The target is excinuclease ABC subunit C from Bacteroidota.

Target sequence: MPFYVYILRSPSLDRYYIGHTGDDLSQRLRKHNSNHKGFTGKVDDWTIVYTKMYPTKTAAYQAERQIKAWKSRKMIEQLIAGNKEI

Starting nanobody, numbered sequentially along the chain: EVQLVESGGGLVQPGGSLTLSCAASGFTGVSAQDAWYRQAPGKKRELVAGILREGVTFYDDSVKGRFTISRDNAKNSVYLQMNSLRAEDTAVYYCARPTRSPGNPGRLVWGQGTLVTVSS

Computed backbone of the complex, before any changes:
Amino acid sequence: MPFYVYILRSPSLDRYYIGHTGDDLSQRLRKHNSNHKGFTGKVDDWTIVYTKMYPTKTAAYQAERQIKAWKSRKMIEQLIAGNKEI
Amino acid sequence: EVQLVESGGGLVQPGGSLTLSCAASGFTGVSAQDAWYRQAPGKKRELVAGILREGVTFYDDSVKGRFTISRDNAKNSVYLQMNSLRAEDTAVYYCARPTRSPGNPGRLVWGQGTLVTVSS
Repeated sequence: MPFYVYILRSPSLDRYYIGHTGDDLSQRLRKHNSNHKGFTGKVDDWTIVYTKMYPTKTAAYQAERQIKAWKSRKMIEQLIAGNKEI
Repeated sequence: EVQLVESGGGLVQPGGSLTLSCAASGFTGVSAQDAWYRQAPGKKRELVAGILREGVTFYDDSVKGRFTISRDNAKNSVYLQMNSLRAEDTAVYYCARPTRSPGNPGRLVWGQGTLVTVSS
């Protein structure tokens, strides 16, 4: 069962969201765009702009933590553009 | 300059089939996501189907089992096979993918759209 780190972008919020999942990515995206109570449930225009597949949940989670630790929109955008690797 | 061009739309009877095509130019590599959206009159644009770089596909529940997204990397093209069409599938269909351009990474590039009309 593959696991993913993923990045979503909302044009209306001009924000990114970083997460990981072992679930169907379409179901995860739907949850982010629906009446979910979390940060992502405030708008319905989230799209997937980055994915990377991992063989384990732990590896996907560590990748999520690595990206979040940058605390840098520029580095996130470099990752999306393919100018940075994880 | 990156560009997406949709084709294959038209008038079809309920129960019929159409294949939409999206030709991409100016992009490098395989996009993180290729997707089809649709916009019916008076409604907002909504996601229909997507395909990820890893080949995983996903669909809106309203089209599962009837629509199939596919990709031909050699032709830089993405397809939407639409079967068992219904009147509620009538919409302008758009393809979209995030750009990898350094000045605007992750922003969606859109095609011009192709009209699908399902009518008796």

All structures and effects on binding described here are computed predictions, not laboratory measurements.

The first candidate carries p.Leu52Tyr in the binder's CDR2, and the predicted effect is negative. Leu52 rests against Thr51, on a strand of the target, whereas the tyrosine variant cannot be placed reliably on the target at all. The aromatic ring may be too bulky for this spot. The starting design remains the current lead.

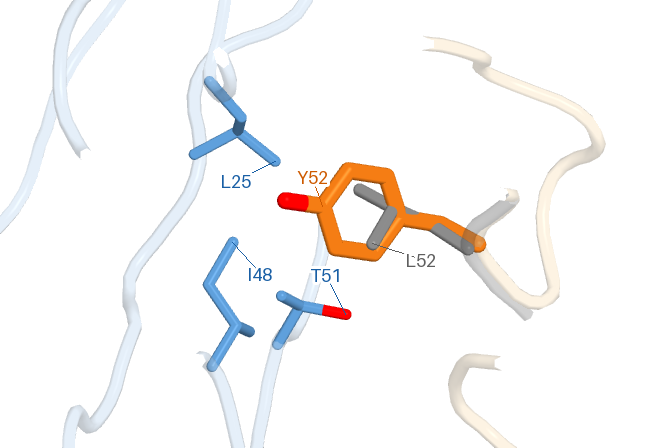
The p.Leu52Tyr variant is overlaid on the earlier pose, with the old side chain in gray, the new one in orange, and target Leu25, Ile48 and Thr51 in blue. Throughout, dashed lines are the polar contacts of just the one model drawn; the discussion ignores those that don't recur across predictions.

In CDR3, p.Arg100Tyr is predicted to be neutral. Arginine lies against target Ala81 and hydrogen-bonds to its backbone. Tyrosine gives up that bond but touches both Ala81 and Glu77 on the same target helix, so the added packing may offset the loss. The replacement is not kept.

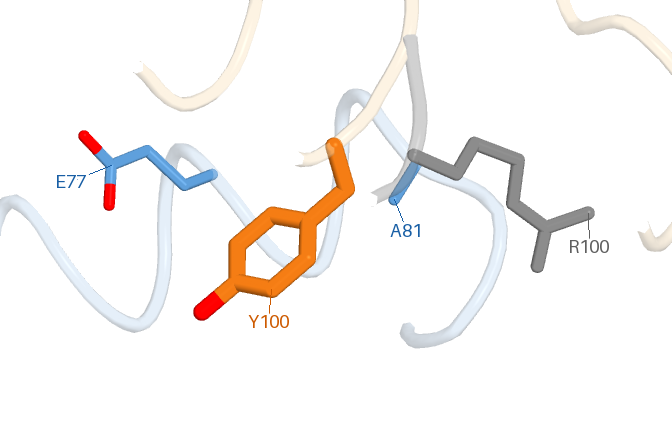
Target Glu77 and Ala81 are shown with p.Arg100Tyr, the old binder superimposed on the new pose.

The CDR2 replacement p.Arg53Tyr leaves predicted binding about the same. Arg53 only grazes target Thr51, and tyrosine finds no lasting partner, so neither side chain seems to contribute much in this setting. Arginine stays.

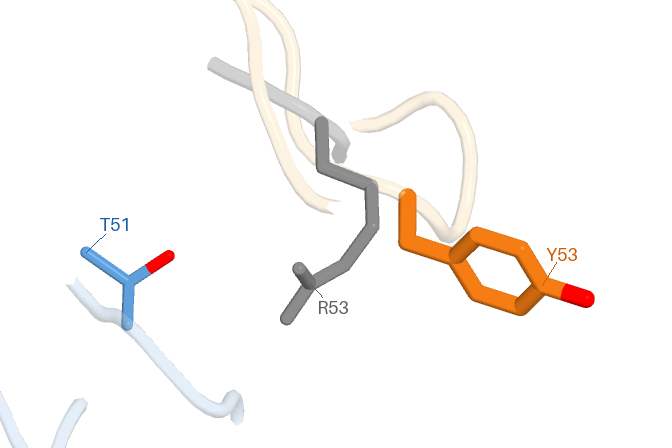
The p.Arg53Tyr replacement is shown beside target Thr51.

With p.Leu108Gly in CDR3, the candidate is inferior by the score. Leu108 covers Thr47 on the target strand, and with glycine the complex has no dependable predicted arrangement. Glycine removes the nonpolar side chain and loosens the backbone, and either change could be responsible.

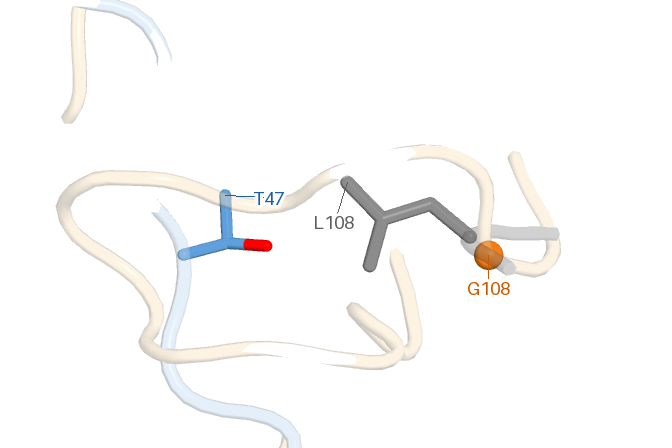
The p.Leu108Gly variant is placed on the earlier pose next to target Thr47.

The replacement p.Glu54Leu in CDR2 is computed to be unfavorable. Glu54 forms a hydrogen bond with target Thr51, which a leucine side chain cannot do, and the variant's position on the target becomes uncertain. A polar group appears useful here, at least in the starting design.

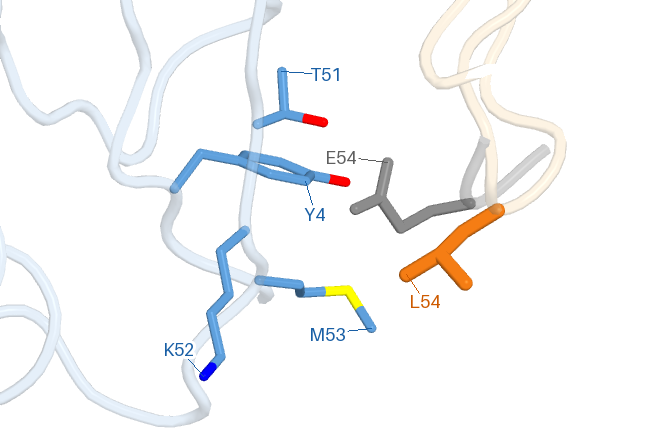
Target Tyr4, Thr51, Lys52 and Met53 are drawn with p.Glu54Leu, overlaid on the earlier pose.

Also in CDR2, p.Phe58Val is predicted to diminish binding. The phenylalanine ring leans on Ser26 in a target helix, while the valine variant yields no convincing complex. A short, branched side chain probably cannot span the same distance.

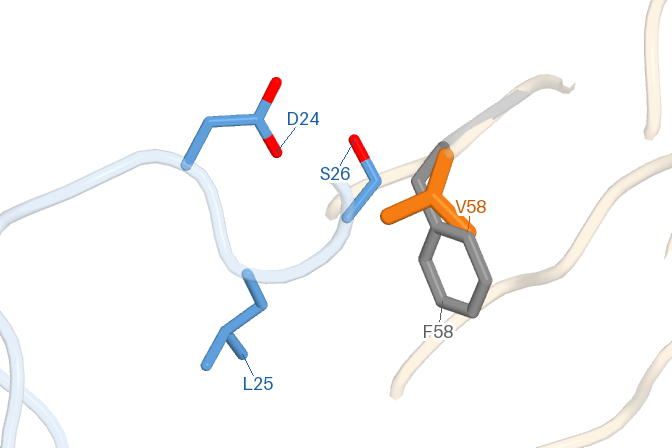
The p.Phe58Val variant is superimposed on the earlier pose, with target Asp24, Leu25 and Ser26.

For p.Pro98Leu in CDR3, the predicted effect is negative. Pro98 sits against target Val49, and with leucine the binding geometry is no longer well defined. Both residues are nonpolar, which suggests that proline's compact shape or its restraint on the backbone is what matters. The current lead is still the starting design.

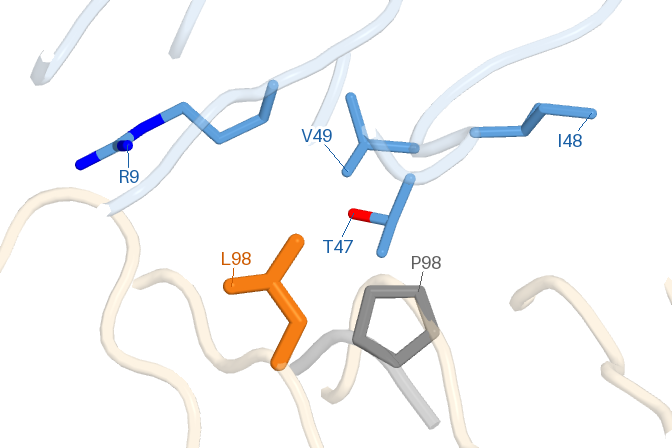
The p.Pro98Leu replacement appears with target Arg9, Thr47, Ile48 and Val49.

The candidate with p.Leu52Asn in CDR2 is far superior by the score. Where leucine simply rests against target Thr51, asparagine hydrogen-bonds to that residue's backbone. A strand can leave backbone groups exposed, and a small amide is well suited to pairing with them. Contacts also appear elsewhere: binder Gln33 meets target Val49, binder Arg53 bonds to the backbone of target Gly82, and binder Phe58 reaches target Thr51. Taken with the tyrosine result, this suggests that a small polar residue lets the surrounding surfaces fit together better than a larger, more hydrophobic one does. This candidate becomes the current lead, and Asn52 is carried forward.

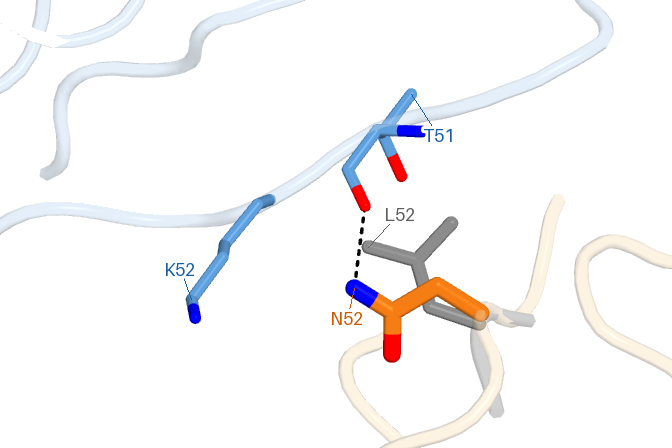
Target Thr51 and Lys52 are shown with p.Leu52Asn, the old binder overlaid on the new pose.

On this background, p.Gly106Tyr in CDR3 is predicted to be strongly deleterious. Gly106 makes only glancing contact with target Arg9, Tyr16, Val49 and Ile80. Tyrosine does press against target Glu77 and Ile80, but its neighbors lose ground. Binder Pro105 gives up its backbone hydrogen bond to target Tyr16 and its contact with Glu77, and binder Arg107 no longer lies against target Arg9. The ring likely displaces a loop that glycine allows to sit close to the target. Glycine is retained.

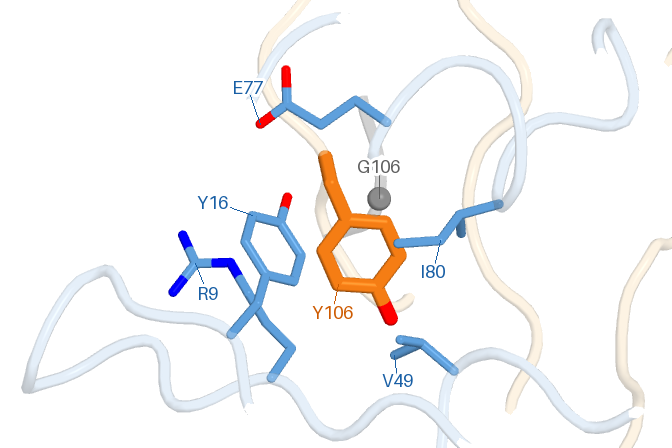
The p.Gly106Tyr replacement is drawn among target Arg9, Tyr16, Val49, Glu77 and Ile80.

The CDR3 replacement p.Leu108Lys is computed to be highly unfavorable. In the current lead, Leu108 spans target Thr47 and Val49, whereas the lysine variant has no trustworthy placement. A charged group is probably a poor match for this largely nonpolar patch. Together with the glycine result, this points to a need for hydrophobic bulk at binder position 108.

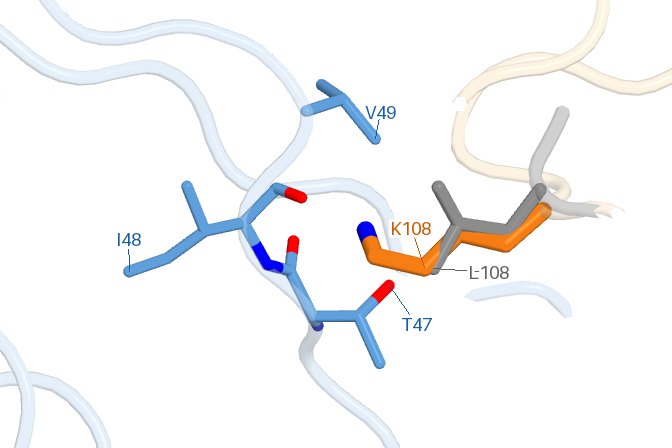
The p.Leu108Lys variant is set on the earlier pose beside target Thr47, Ile48 and Val49.

Combined with Asn52, p.Pro98Leu is inferior to the current lead by the score. Leucine touches target Val49 and Ile80 just as proline does, so the local contacts do not explain the difference. The visible change is at binder Gln33, which gains a hydrogen bond to the backbone of target Ile48 but loses its packing against Val49 and its bond to the Thr51 backbone. Leucine may shift the way CDR1 meets the strand. Proline stays, having been preferred in both backgrounds.

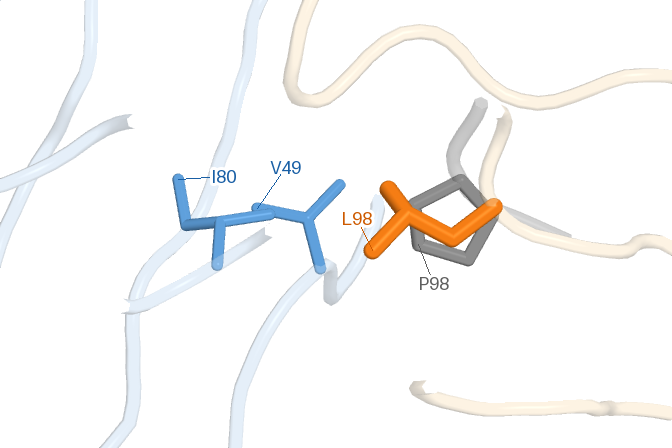
Target Val49 and Ile80 are shown with p.Pro98Leu.

In CDR1, p.Gln33Ser is predicted to diminish binding. Gln33 lies across target Ile48 and Val49 and hydrogen-bonds to the backbone and side chain of target Thr51. Serine only brushes target Ile48, Val49 and Tyr50, and binder Asn52 also loses its bond to the Thr51 backbone. Although polar, serine seems too short to engage the strand, and it is not adopted.

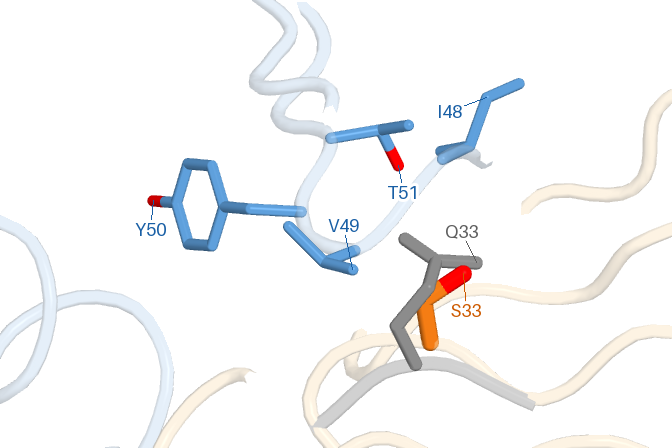
The p.Gln33Ser replacement is shown along target Ile48, Val49, Tyr50 and Thr51.

The predicted effect of p.Phe58Arg in CDR2 is strongly negative. Phe58 now nestles against target Leu25, Ile48 and Thr51, a mostly hydrophobic surface formed by helix and strand. With arginine, no reliable complex emerges. Since neither the smaller valine nor the long, charged arginine serves as well, a broad nonpolar side chain appears to suit this site.

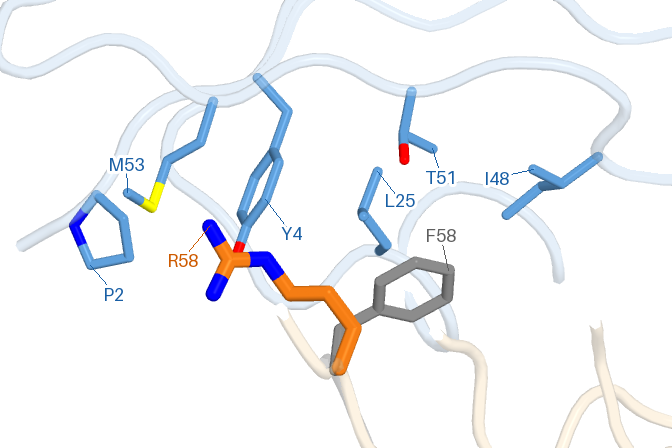
The p.Phe58Arg variant is overlaid on the earlier pose, with target Pro2, Tyr4, Leu25, Ile48, Thr51 and Met53.

When p.Arg53Tyr is made in the Asn52 background, it is predicted to be severely deleterious. Here Arg53 hydrogen-bonds to the backbone of Gly82 and forms a salt bridge with Glu85, both in a target loop. Tyrosine lacks the positive charge, and the variant's binding mode is uncertain. The same replacement is neutral in the starting design, probably because arginine has little to do there. Tolerance at a position can therefore depend on its neighbors.

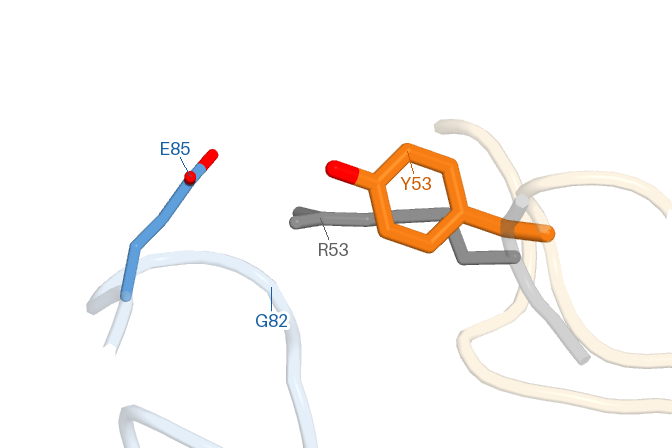
Target Gly82 and Glu85 are drawn with p.Arg53Tyr, superimposed on the earlier pose.

The CDR1 replacement p.Gln33Leu is predicted to boost binding. Leucine keeps the contacts with target Ile48 and Val49 while forgoing glutamine's hydrogen bonds to target Thr51. Nearby, binder Asn52 gains packing against Thr51 as binder Phe58 loses it. At target Ser26, the backbone of binder Tyr59 gains a hydrogen bond, while binder Asp60 loses its bond and packing. Considered alongside serine, the result suggests that covering the nonpolar strand residues matters more at binder position 33 than hydrogen bonding does. The candidate, bearing Leu33 and Asn52, becomes the current lead.

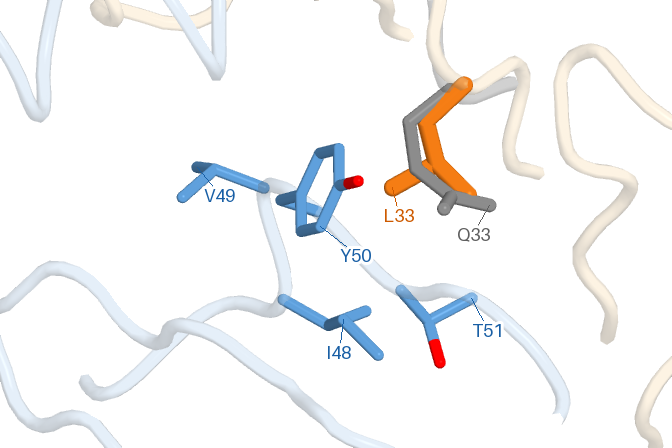
The p.Gln33Leu replacement appears beside target Ile48, Val49, Tyr50 and Thr51.

Adding p.Pro105Leu in CDR3 is computed to be favorable. Proline and leucine both rest against Glu77 on the target helix, and the only other change is that binder Arg100 loses its packing against target Ala81. These contacts do not account for the gain, although leucine might fit the helix surface better or relax the loop. Leu105 is carried into the current lead.

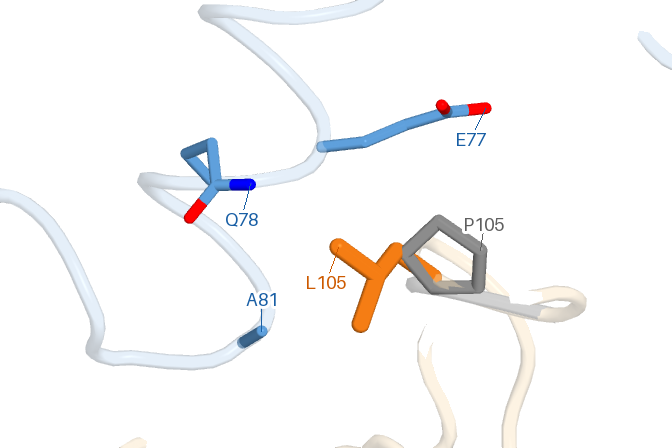
Target Glu77, Gln78 and Ala81 are shown with p.Pro105Leu.

The replacement p.Thr99Tyr in CDR3 is predicted to be neutral. Either side chain merely skims target Ala81. Binder Arg100 gains hydrogen bonds to target Asn83 and the backbone of Gly82, but binder Leu108 loses contact with target Thr47. These changes may cancel out, and the current lead keeps threonine.

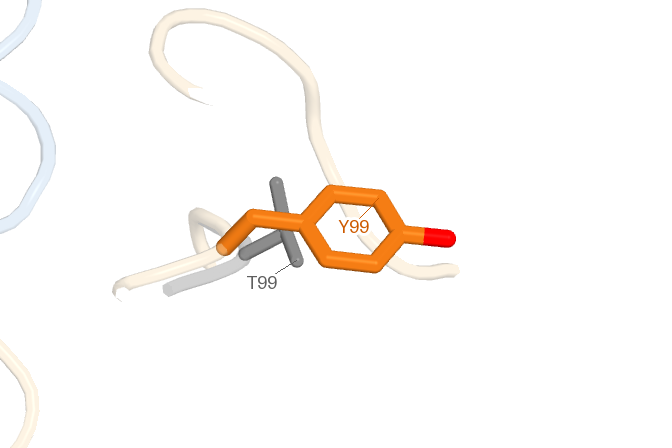
The p.Thr99Tyr replacement is shown with no target residue near enough to be drawn.

The best design overall combines p.Gln33Leu, p.Leu52Asn and p.Pro105Leu. It is far superior to the start by the score, and its interface is predicted with confidence.

Final sequence: EVQLVESGGGLVQPGGSLTLSCAASGFTGVSALDAWYRQAPGKKRELVAGINREGVTFYDDSVKGRFTISRDNAKNSVYLQMNSLRAEDTAVYYCARPTRSPGNLGRLVWGQGTLVTVSS

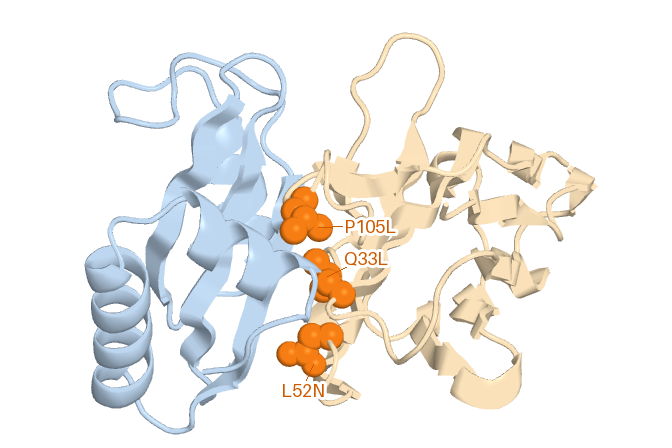
The whole final complex has the target in pale blue, the binder in pale orange, and the side chains that differ from the start as orange spheres.

The predictions favor a binder that covers the target strand from Thr47 to Met53 with nonpolar side chains while hydrogen-bonding to its backbone. On the binder, this means leucine at 33 and 108, proline at 98, and above all a small amide at 52 for the backbone of target Thr51. Binder Val56 covers target Met53, and framework Tyr37 and Trp110 meet target Thr47, with Tyr37 also bonding to the backbone of target Ile48.

Around the strand, the predictions favor phenylalanine at binder position 58 against target Leu25 and Ile48, arginine at 53 for the backbone of target Gly82, and leucine at 105 against target Glu77, with glycine beside it at 106. Binder Lys44, Asp60 and Lys64 form modelled salt bridges with target Asp44, Arg30 and Asp24, respectively, although no candidate tests their importance.

The binder changes that the predictions disfavor are bulk at 52 or 106, positive charge at 58 or 108, short side chains at 33, 58 or 108, leucine at 54 or 98, and tyrosine in place of Arg53 once Asn52 is present.